# A nanobody against an Anaerolineae diphosphokinase

An arginine on a β-strand stands at the edge of this binding site, offering a positive charge beside a loop rich in leucine and proline. It belongs to 2-amino-4-hydroxy-6-hydroxymethyldihydropteridine diphosphokinase from Anaerolineae, an enzyme of folate synthesis. The binder is a nanobody of 121 residues. All structures and outcomes here are computed, and no measured affinity supports them.

The target, possibly one domain of the enzyme: MENNRAILLLGSNIQREKNIRSALDFFQQNTQILRRSAVWETEAVGSSGPNFLNVALEIATDLEISAIKSELVQPIENRLGRVRTADKNAPRTIDVDLIIFNNRVLDEGLWTKAFMALPIAELLPALPHPRTALPLSEVASQLKSSAFAEPFEFV

The starting nanobody: QVQLVESGGGLVQAGGSLRLSCAASGFTFSSNAMWWYRQAPGKEREWVAAIDLGRGYTWYADSVKGRFTISRDNAKNTVYLQMNSLKPEDTAVYYCNVELSKGGLGGPSYWGQGTQVTVSA

Modelled complex:
């Protein structure tokens, strides 16, 4: 039985359905997926680039944080991320971010960025904000009202 | 229609234990997170604990961490609050709560009638 639970956020804004599907297949083959959010279409942050598709995964694993990054995240990003540039806002074949490990939030953007909050709230709607105790479901509702983020029909 | 019915409250001496239950009906219990709140006389209602809809992630207010345990039994549509090492400041009416979220977004919130917990010095 795996001892750790982690929530990862996948994102892509180039060949985005193909690349999200490829990343999901990779995680299905290499780890135990417990739950998956709906796929969301979200506007790019910090540029006028194409909209992203984002999806959150909850996985069960014996890996610790650094091993998740080196053994799961880096391999899929390397496989799908052939075009890397100095432009931080260039289209991305795949982004994979570790957001939550064993109830610990690793990326505080969860509380301020709709593309992160919306898919993850489907998995952990009751997760309390560290300062206000407001549940993530309410934070996500507030963020959705001020950003383009819509469920995307993904087959 | 959503119903939440708390039970298990009572009078207990400091250092004692109580187990609260909340029987739920009128919604798909296993698909919804559940909360406990409490309200002491003259104070605003405050959050105590929460439990996730699926894998049993739990969260607690700092004032109760290590003493209280939230749990659920999806087969019985019941959420529990095991309260150990009770203190006089835990005296309050305890409320069970559900928010019927849609796709992880906030939705209408429902409350039980509450159960009184009194902790004597």
């Amino acid at each position: 039985m795996e001892n750790n639970r982690a929530i990862l956020l996948l994102g892509s804004n180039i060949q985005r359905e193909k690349n999200i599907r490829s990343a999901l297949d990779f995680f299905q083959q290499n780890t135990q997926i417990l739950r998956r959010s709906a796929v969301w279409e979200t506007e790019a942050v910090g540029s006028s680039g194409p909209n992203f598709l984002n999806v959150a995964l909850e996985i069960a694993t014996d890996l610790e944080i650094s091993a998740i990054k080196s053994e799961l995240v880096q391999p899929i990003e390397n496989r799908l991320g052939r075009v890397r540039t100095a432009d931080k806002n260039a289209p991305r074949t795949i982004d994979v971010d570790l957001i939550i490990f064993n109830n610990r939030v690793l990326d505080e953007g969860l509380w301020t960025k709709a593309f992160m909050a919306l898919p993850i709230a489907e998995l952990l709607p009751a997760l309390p904000h560290p300062r206000t105790a407001l549940p993530l479901s309410e934070v996500a509702s507030q963020l959705k009202s001020s950003a383009f983020a819509e469920p995307f029909e993904f087959v | 229609q959503v119903q939440l019915v708390e039970s298990g409250g009572g009078l207990v001496q400091a250092g004692g234990s109580l187990r609260l239950s909340c029987a739920a009906s009128g919604f798909t219990f296993s698909s919804n997170a559940m909360w406990w709140y409490r309200q002491a006389p003259g104070k605003e209602r405050e959050w105590v604990a929460a439990i996730d809809l699926g894998r049993g992630y739990t969260w607690y207010a700092d004032s109760v961490k290590g003493r209280f345990t939230i749990s659920r039994d999806n087969a019985k549509n019941t959420v529990y609050l095991q309260m150990n090492s009770l203190k006089p400041e835990d005296t309050a009416v305890y409320y069970c709560n559900v928010e019927l979220s849609k796709g992880g977004l906030g939705g209408p919130s429902y409350w039980g009638q509450g159960t009184q917990v009194t902790v004597s010095a």

Numbering is sequential along each chain and follows no antibody scheme.

In the starting model, the binder's D52 forms a salt bridge with that arginine, the target's R35. The binder's W35, W47, L53 and W59 cover the target's loops between L124 and P135, while its Y57 reaches the strand residues R5 and E58. CDR3 lies against a helical surface that includes the target's S137, E138, A140, S141 and K144. Each design makes one change to the reference, the best design so far.

## G107V

Valine in place of the CDR3 glycine G107 scores far below the starting reference. The glycine only grazes the target's E138, and the variant has no reliably predicted binding mode. With so little contact to lose, the likely cost lies within the loop, since glycine allows backbone angles that a branched residue resists.

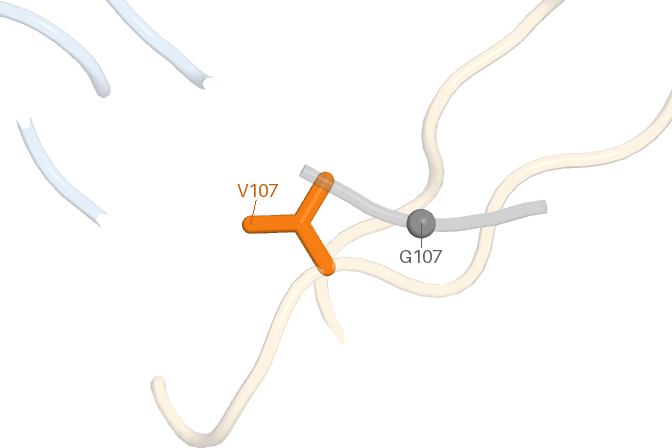
The G107V change has no target residue close enough to draw; in all close-ups the old side chain is gray, the new one orange and the target's residues blue. Throughout, dashed lines are the polar contacts of just the one model drawn; some don't hold up in repeat predictions, and the text doesn't count them.

## Y57H

Y57H, in CDR2, also scores far below the reference. Tyrosine rests against the target's R5, N103 and L124 and hydrogen-bonds to E58. With histidine, the complex cannot be modelled with confidence. The smaller, more polar ring probably cannot both cover the leucine and reach the glutamate.

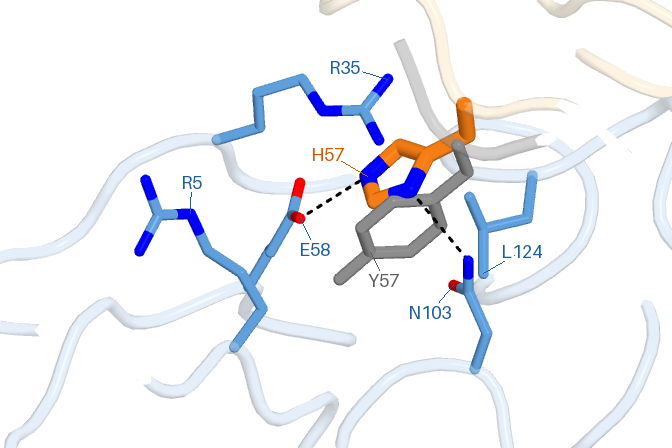
Y57H is shown with the target's R5, R35, E58, N103 and L124.

## R55K

Exchanging CDR2's R55 for lysine scores about level with the reference, and the change is not kept. The arginine touches the target's L34 and hydrogen-bonds to R5 through the backbone, but it also brings like charges together. Lysine only brushes R5. The old contacts seem to be worth little, and the positive charge is present in both designs.

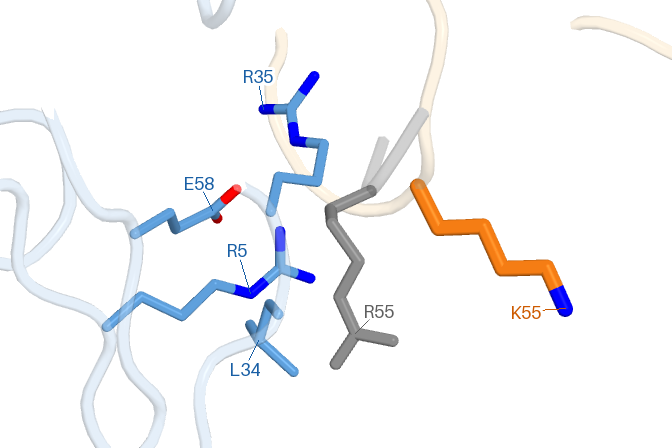
R55K appears beside the target's R5, L34, R35 and E58.

## G107S

A serine at CDR3 position 107 scores far below the reference. Glycine's faint contact with the target's E138 again gives way to an uncertain placement of the binder. Serine is small and polar, so valine's bulk and greasiness are unlikely to be the whole problem. The loop appears to need glycine itself.

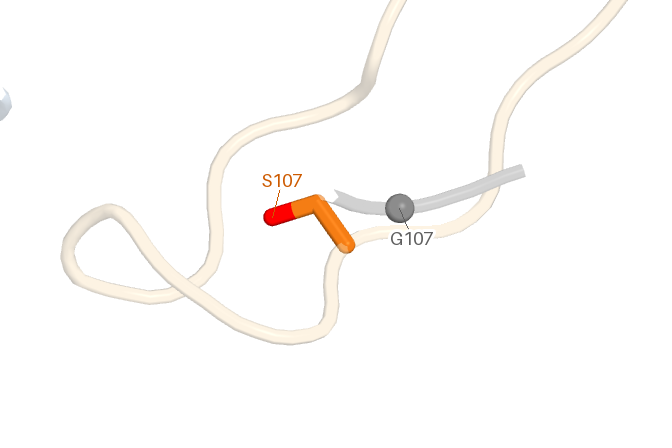
G107S is shown with no target residue near enough to be drawn.

## G104N

The design with asparagine for G104, also in CDR3, scores far below the reference. Glycine skims the target's A121, E122 and S137, and no dependable pose emerges with asparagine. Light contact need not mean spare room: the backbone may pass so close to these helices that a side chain has nowhere to go.

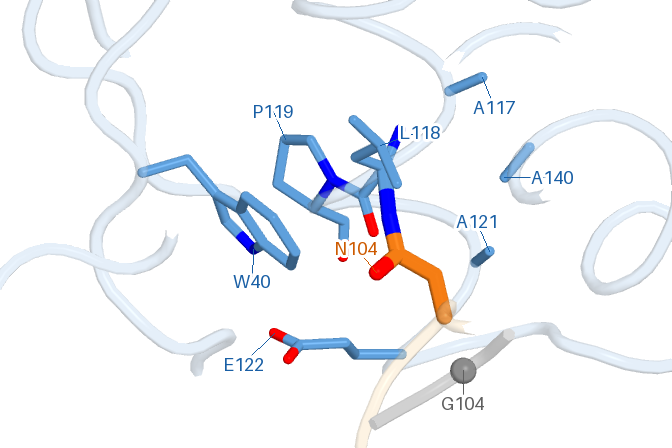
G104N is shown among the target's W40, L118, A121, E122 and A140.

## G103K

Lysine at the neighboring CDR3 glycine, G103, scores above the reference, and this design takes its place. Glycine lightly touches the target's W40 and E122, whereas lysine lightly touches only E122. Elsewhere, the backbone hydrogen bond between the binder's T58 and the target's N103 disappears.

These contacts do not explain the gain. A positive charge near E122 could help through longer-range attraction, although no salt bridge is seen.

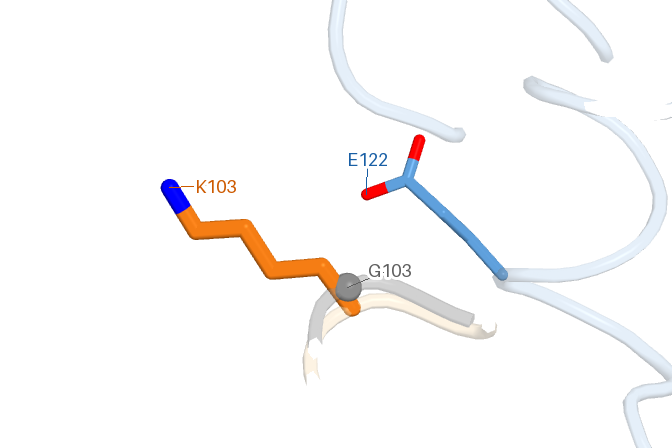
G103K is shown next to the target's E122.

## D52G

Removing the side chain of CDR2's D52 gives a design that scores far below the new reference. In this comparison the aspartate is only loosely in touch with the target's R35, L123, L124 and P125, though it forms the salt bridge in the starting model. The glycine variant has no convincing pose. It plausibly misses the negative charge opposite R35, and may have a floppier CDR2 as well.

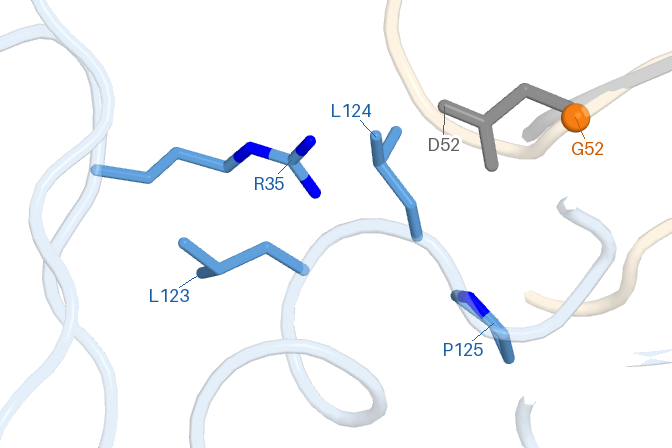
D52G, laid onto the earlier design's pose, is shown with the target's R35, L123, L124 and P125.

## R55A

Shortening R55 in CDR2 to alanine scores above the reference and is carried forward alongside K103. Neither the arginine, in the current reference, nor the alanine holds a lasting contact with the target, and the binder's Y57 loses its packing against the target's N103.

The benefit therefore has to be inferred. Alanine removes a positive charge from the neighborhood of the target's R5 and R35. Lysine, which keeps that charge, brings no gain, as this reading would suggest.

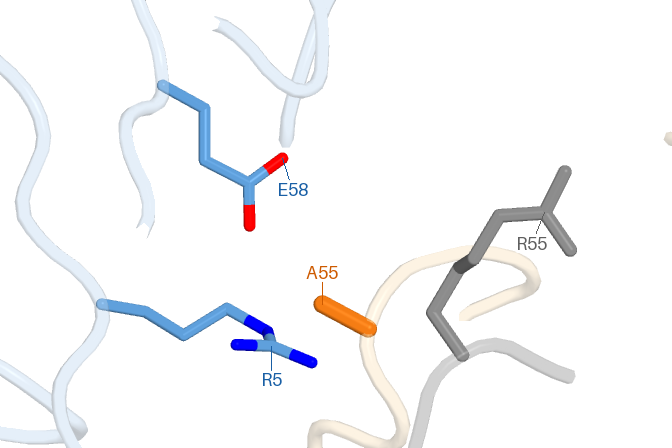
R55A is shown with the target's R5 and E58.

## L105M

Methionine for L105 in CDR3 scores much the same as the reference, so leucine stays. Leucine lies against the target's A140 and K144, and methionine against L118 and K144. Either hydrophobic side chain seems able to cover this patch, which includes the hydrocarbon stem of the lysine.

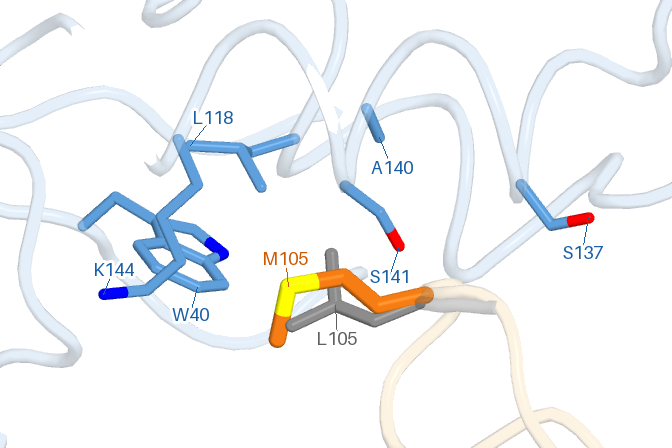
L105M is shown with the target's W40, L118, S137, A140, S141 and K144.

## A55G

Trimming CDR2 position 55 further, from alanine to glycine, scores far below the reference. Neither residue has a persistent target contact, and the binder's Y57 even gains packing against the target's E58 and N103, so contacts cannot account for the drop. Arginine, lysine and alanine all have a β-carbon that restricts the backbone. Without it, CDR2 may hold its shape less well.

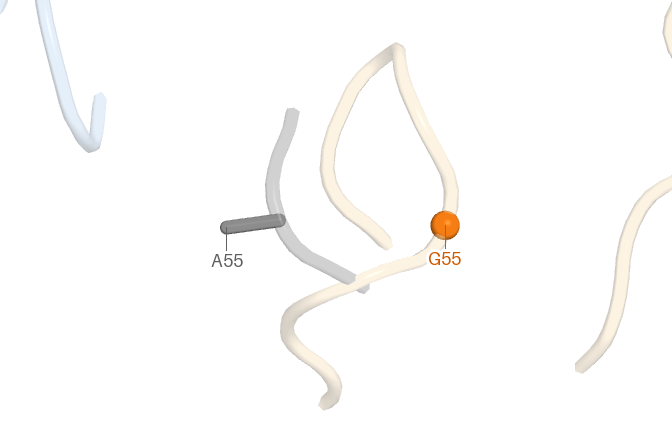
A55G is shown with the old binder laid onto the new pose and no target residue close enough to draw.

## D52S

With serine at position 52 of CDR2, the design scores far below the reference. The reference aspartate forms a salt bridge with the target's R35, while the serine variant cannot be placed reliably. Serine retains a β-carbon and can hydrogen-bond, yet it does not rescue what glycine loses. This points to the carboxylate as the important feature.

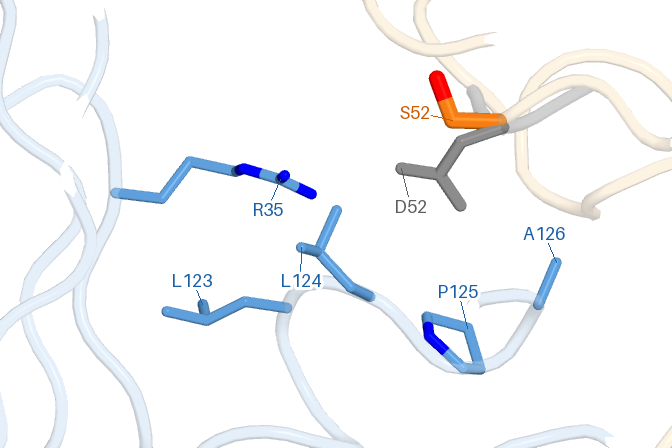
D52S, laid onto the earlier design's pose, appears with the target's R35, L123, L124, P125 and A126.

## S101D

S101D, in CDR3, scores far below the reference. Serine just reaches the target's P125 and S137, and aspartate keeps no regular contact. The binder's G106 loses its backbone hydrogen bonds to the target's S137 and S141, while L105 picks one up with S141. A negative charge may be unwelcome near a surface that carries E122 and E138, and the loop may shift in response.

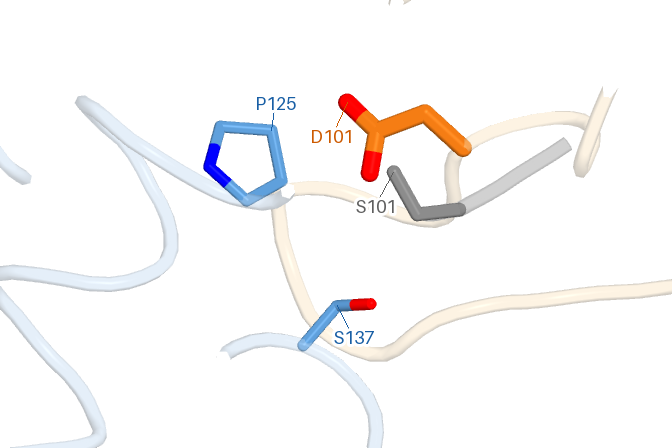
S101D is shown with the target's P125 and S137.

## G104S

Serine in place of CDR3's G104 scores far below the reference. The glycine passes lightly over the target's A121, E122, P125, S137 and A140, and the variant yields no trustworthy complex. Since asparagine fares similarly, even a small side chain seems to crowd this spot or disturb the turn of the loop.

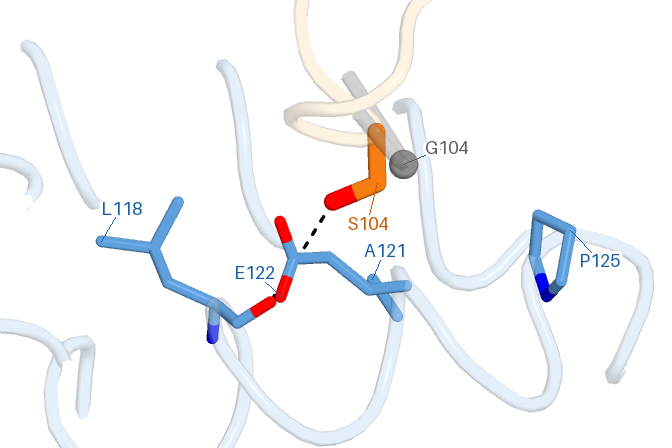
G104S is shown with the target's L118, A121, E122 and P125.

## L105R

The arginine variant at CDR3 position 105 scores far below the reference. Leucine covers the target's A140 and K144, but with arginine the binder's placement becomes uncertain. Methionine's acceptability suggests that a flexible side chain is no obstacle. More probably, the trouble is a positive charge placed on a hydrophobic patch beside K144.

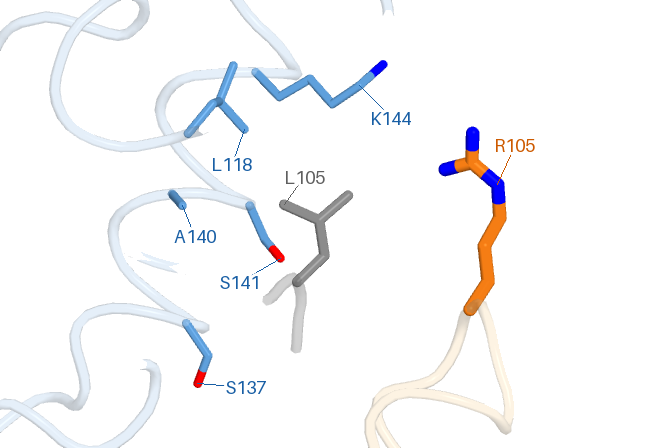
L105R, laid onto the earlier design's pose, is shown with the target's L118, S137, A140, S141 and K144.

## Y57E

Glutamate for CDR2's Y57 scores far below the reference. Tyrosine packs against the target's R5 and L124 and hydrogen-bonds to E58. Glutamate gives these up to touch and hydrogen-bond with the target's N103. The binder's D52 also loses its salt bridge with R35, instead meeting L124, P125 and the backbone of A126.

The new contacts evidently do not make up for the old. Like histidine, glutamate lacks tyrosine's broad ring and distant hydroxyl, and its charge may also be repelled by E58.

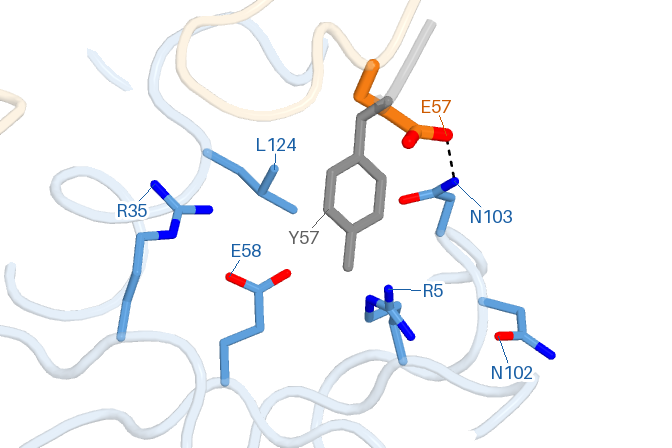
Y57E is shown with the target's R5, R35, E58, N103 and L124.

## E99Q

Replacing E99 in CDR3 with glutamine scores above the reference, and the change joins K103 and A55. Glutamate hydrogen-bonds to the target's S137 but presses against the similarly charged E138. Glutamine keeps the hydrogen bond and the packing, and now hydrogen-bonds to E138 too. In CDR2, Y57 gains packing against the target's E58 and N103, and W59 against N103.

The amide has nearly the shape of the acid, but it is neutral and can donate hydrogen bonds. Turning a repulsion into a hydrogen bond is the likeliest source of the gain.

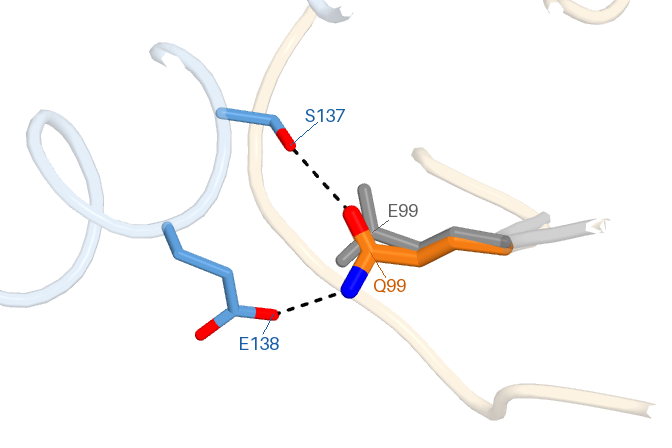
E99Q is shown with the target's S137 and E138.

## S101L

Leucine at CDR3 position 101 scores on a par with the reference and is not adopted. Where serine only brushes the target's P125, leucine settles against P125 and S137, and the binder's L105 gains contact with the target's W40. However, the binder's G106 loses its backbone hydrogen bond to S137, so the effects may cancel. Aspartate loses that bond too and fares far worse, which suggests that this position tolerates bulk better than negative charge.

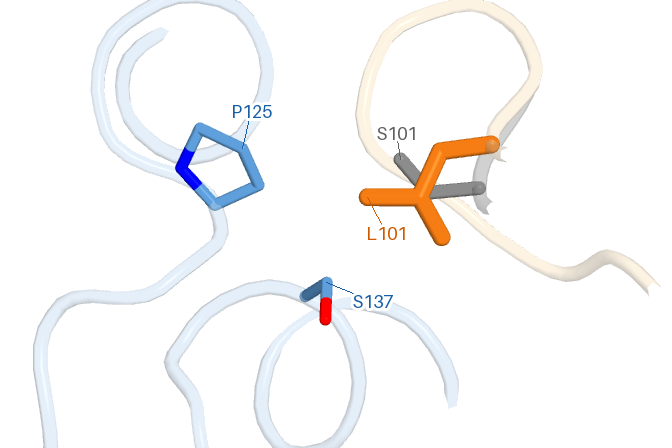
S101L is shown with the target's P125 and S137.

## D52F

Phenylalanine for D52 in CDR2 scores far below the reference. Aspartate pairs with the target's R35, whereas the aromatic variant finds no well-defined pose. A ring might in principle stack on arginine or cover the nearby leucines, but nothing here supports that. Glycine, serine and phenylalanine differ greatly in size, and their shared lack of negative charge is the simplest explanation.

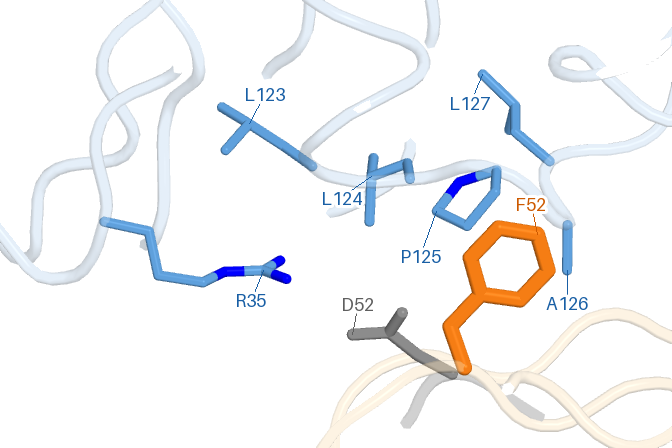
D52F, laid onto the earlier design's pose, is shown with the target's R35, L123, L124, P125, A126 and L127.

## The final design

The best design overall carries G103K, R55A and E99Q. It scores far above the starting nanobody, and its interface is predicted with confidence. In this model the binder's K103 packs against the target's E122, and T58 again has its backbone hydrogen bond to the target's N103.

The final sequence: QVQLVESGGGLVQAGGSLRLSCAASGFTFSSNAMWWYRQAPGKEREWVAAIDLGAGYTWYADSVKGRFTISRDNAKNTVYLQMNSLKPEDTAVYYCNVQLSKKGLGGPSYWGQGTQVTVSA

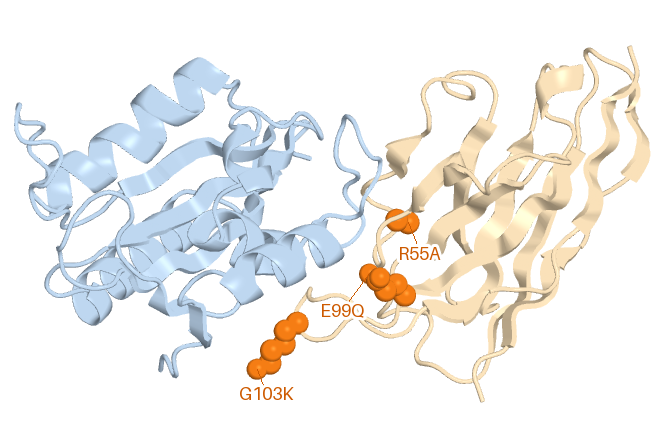
The final complex is shown with the target pale blue, the binder pale orange and the side chains that differ from the start as orange spheres.

## What this target wants from a binder

The predictions favor an aromatic cover over the target's loops, supplied by the binder's W35, W47 and W59, although no design tests those residues. Beside them, CDR2 does best with aspartate at 52, facing the target's R35, and tyrosine at 57, spanning R5, L124 and E58. Position 55 prefers alanine to either a positive residue or glycine.

In CDR3, the models favor glutamine at 99 for the target's S137 and E138, lysine at 103 near E122, and leucine or methionine at 105 against K144 and its hydrophobic neighbors. Position 101 accepts serine or leucine. Glycine is preferred at 104 and 107, and the untested G106 ties the loop to S137 and S141 through its backbone.

The predictions argue against negative charge at 57, 99 or 101, positive charge at 55 or 105, a neutral residue at 52, a smaller ring at 57, and side chains at 104 or 107, however little those glycines appear to touch the target.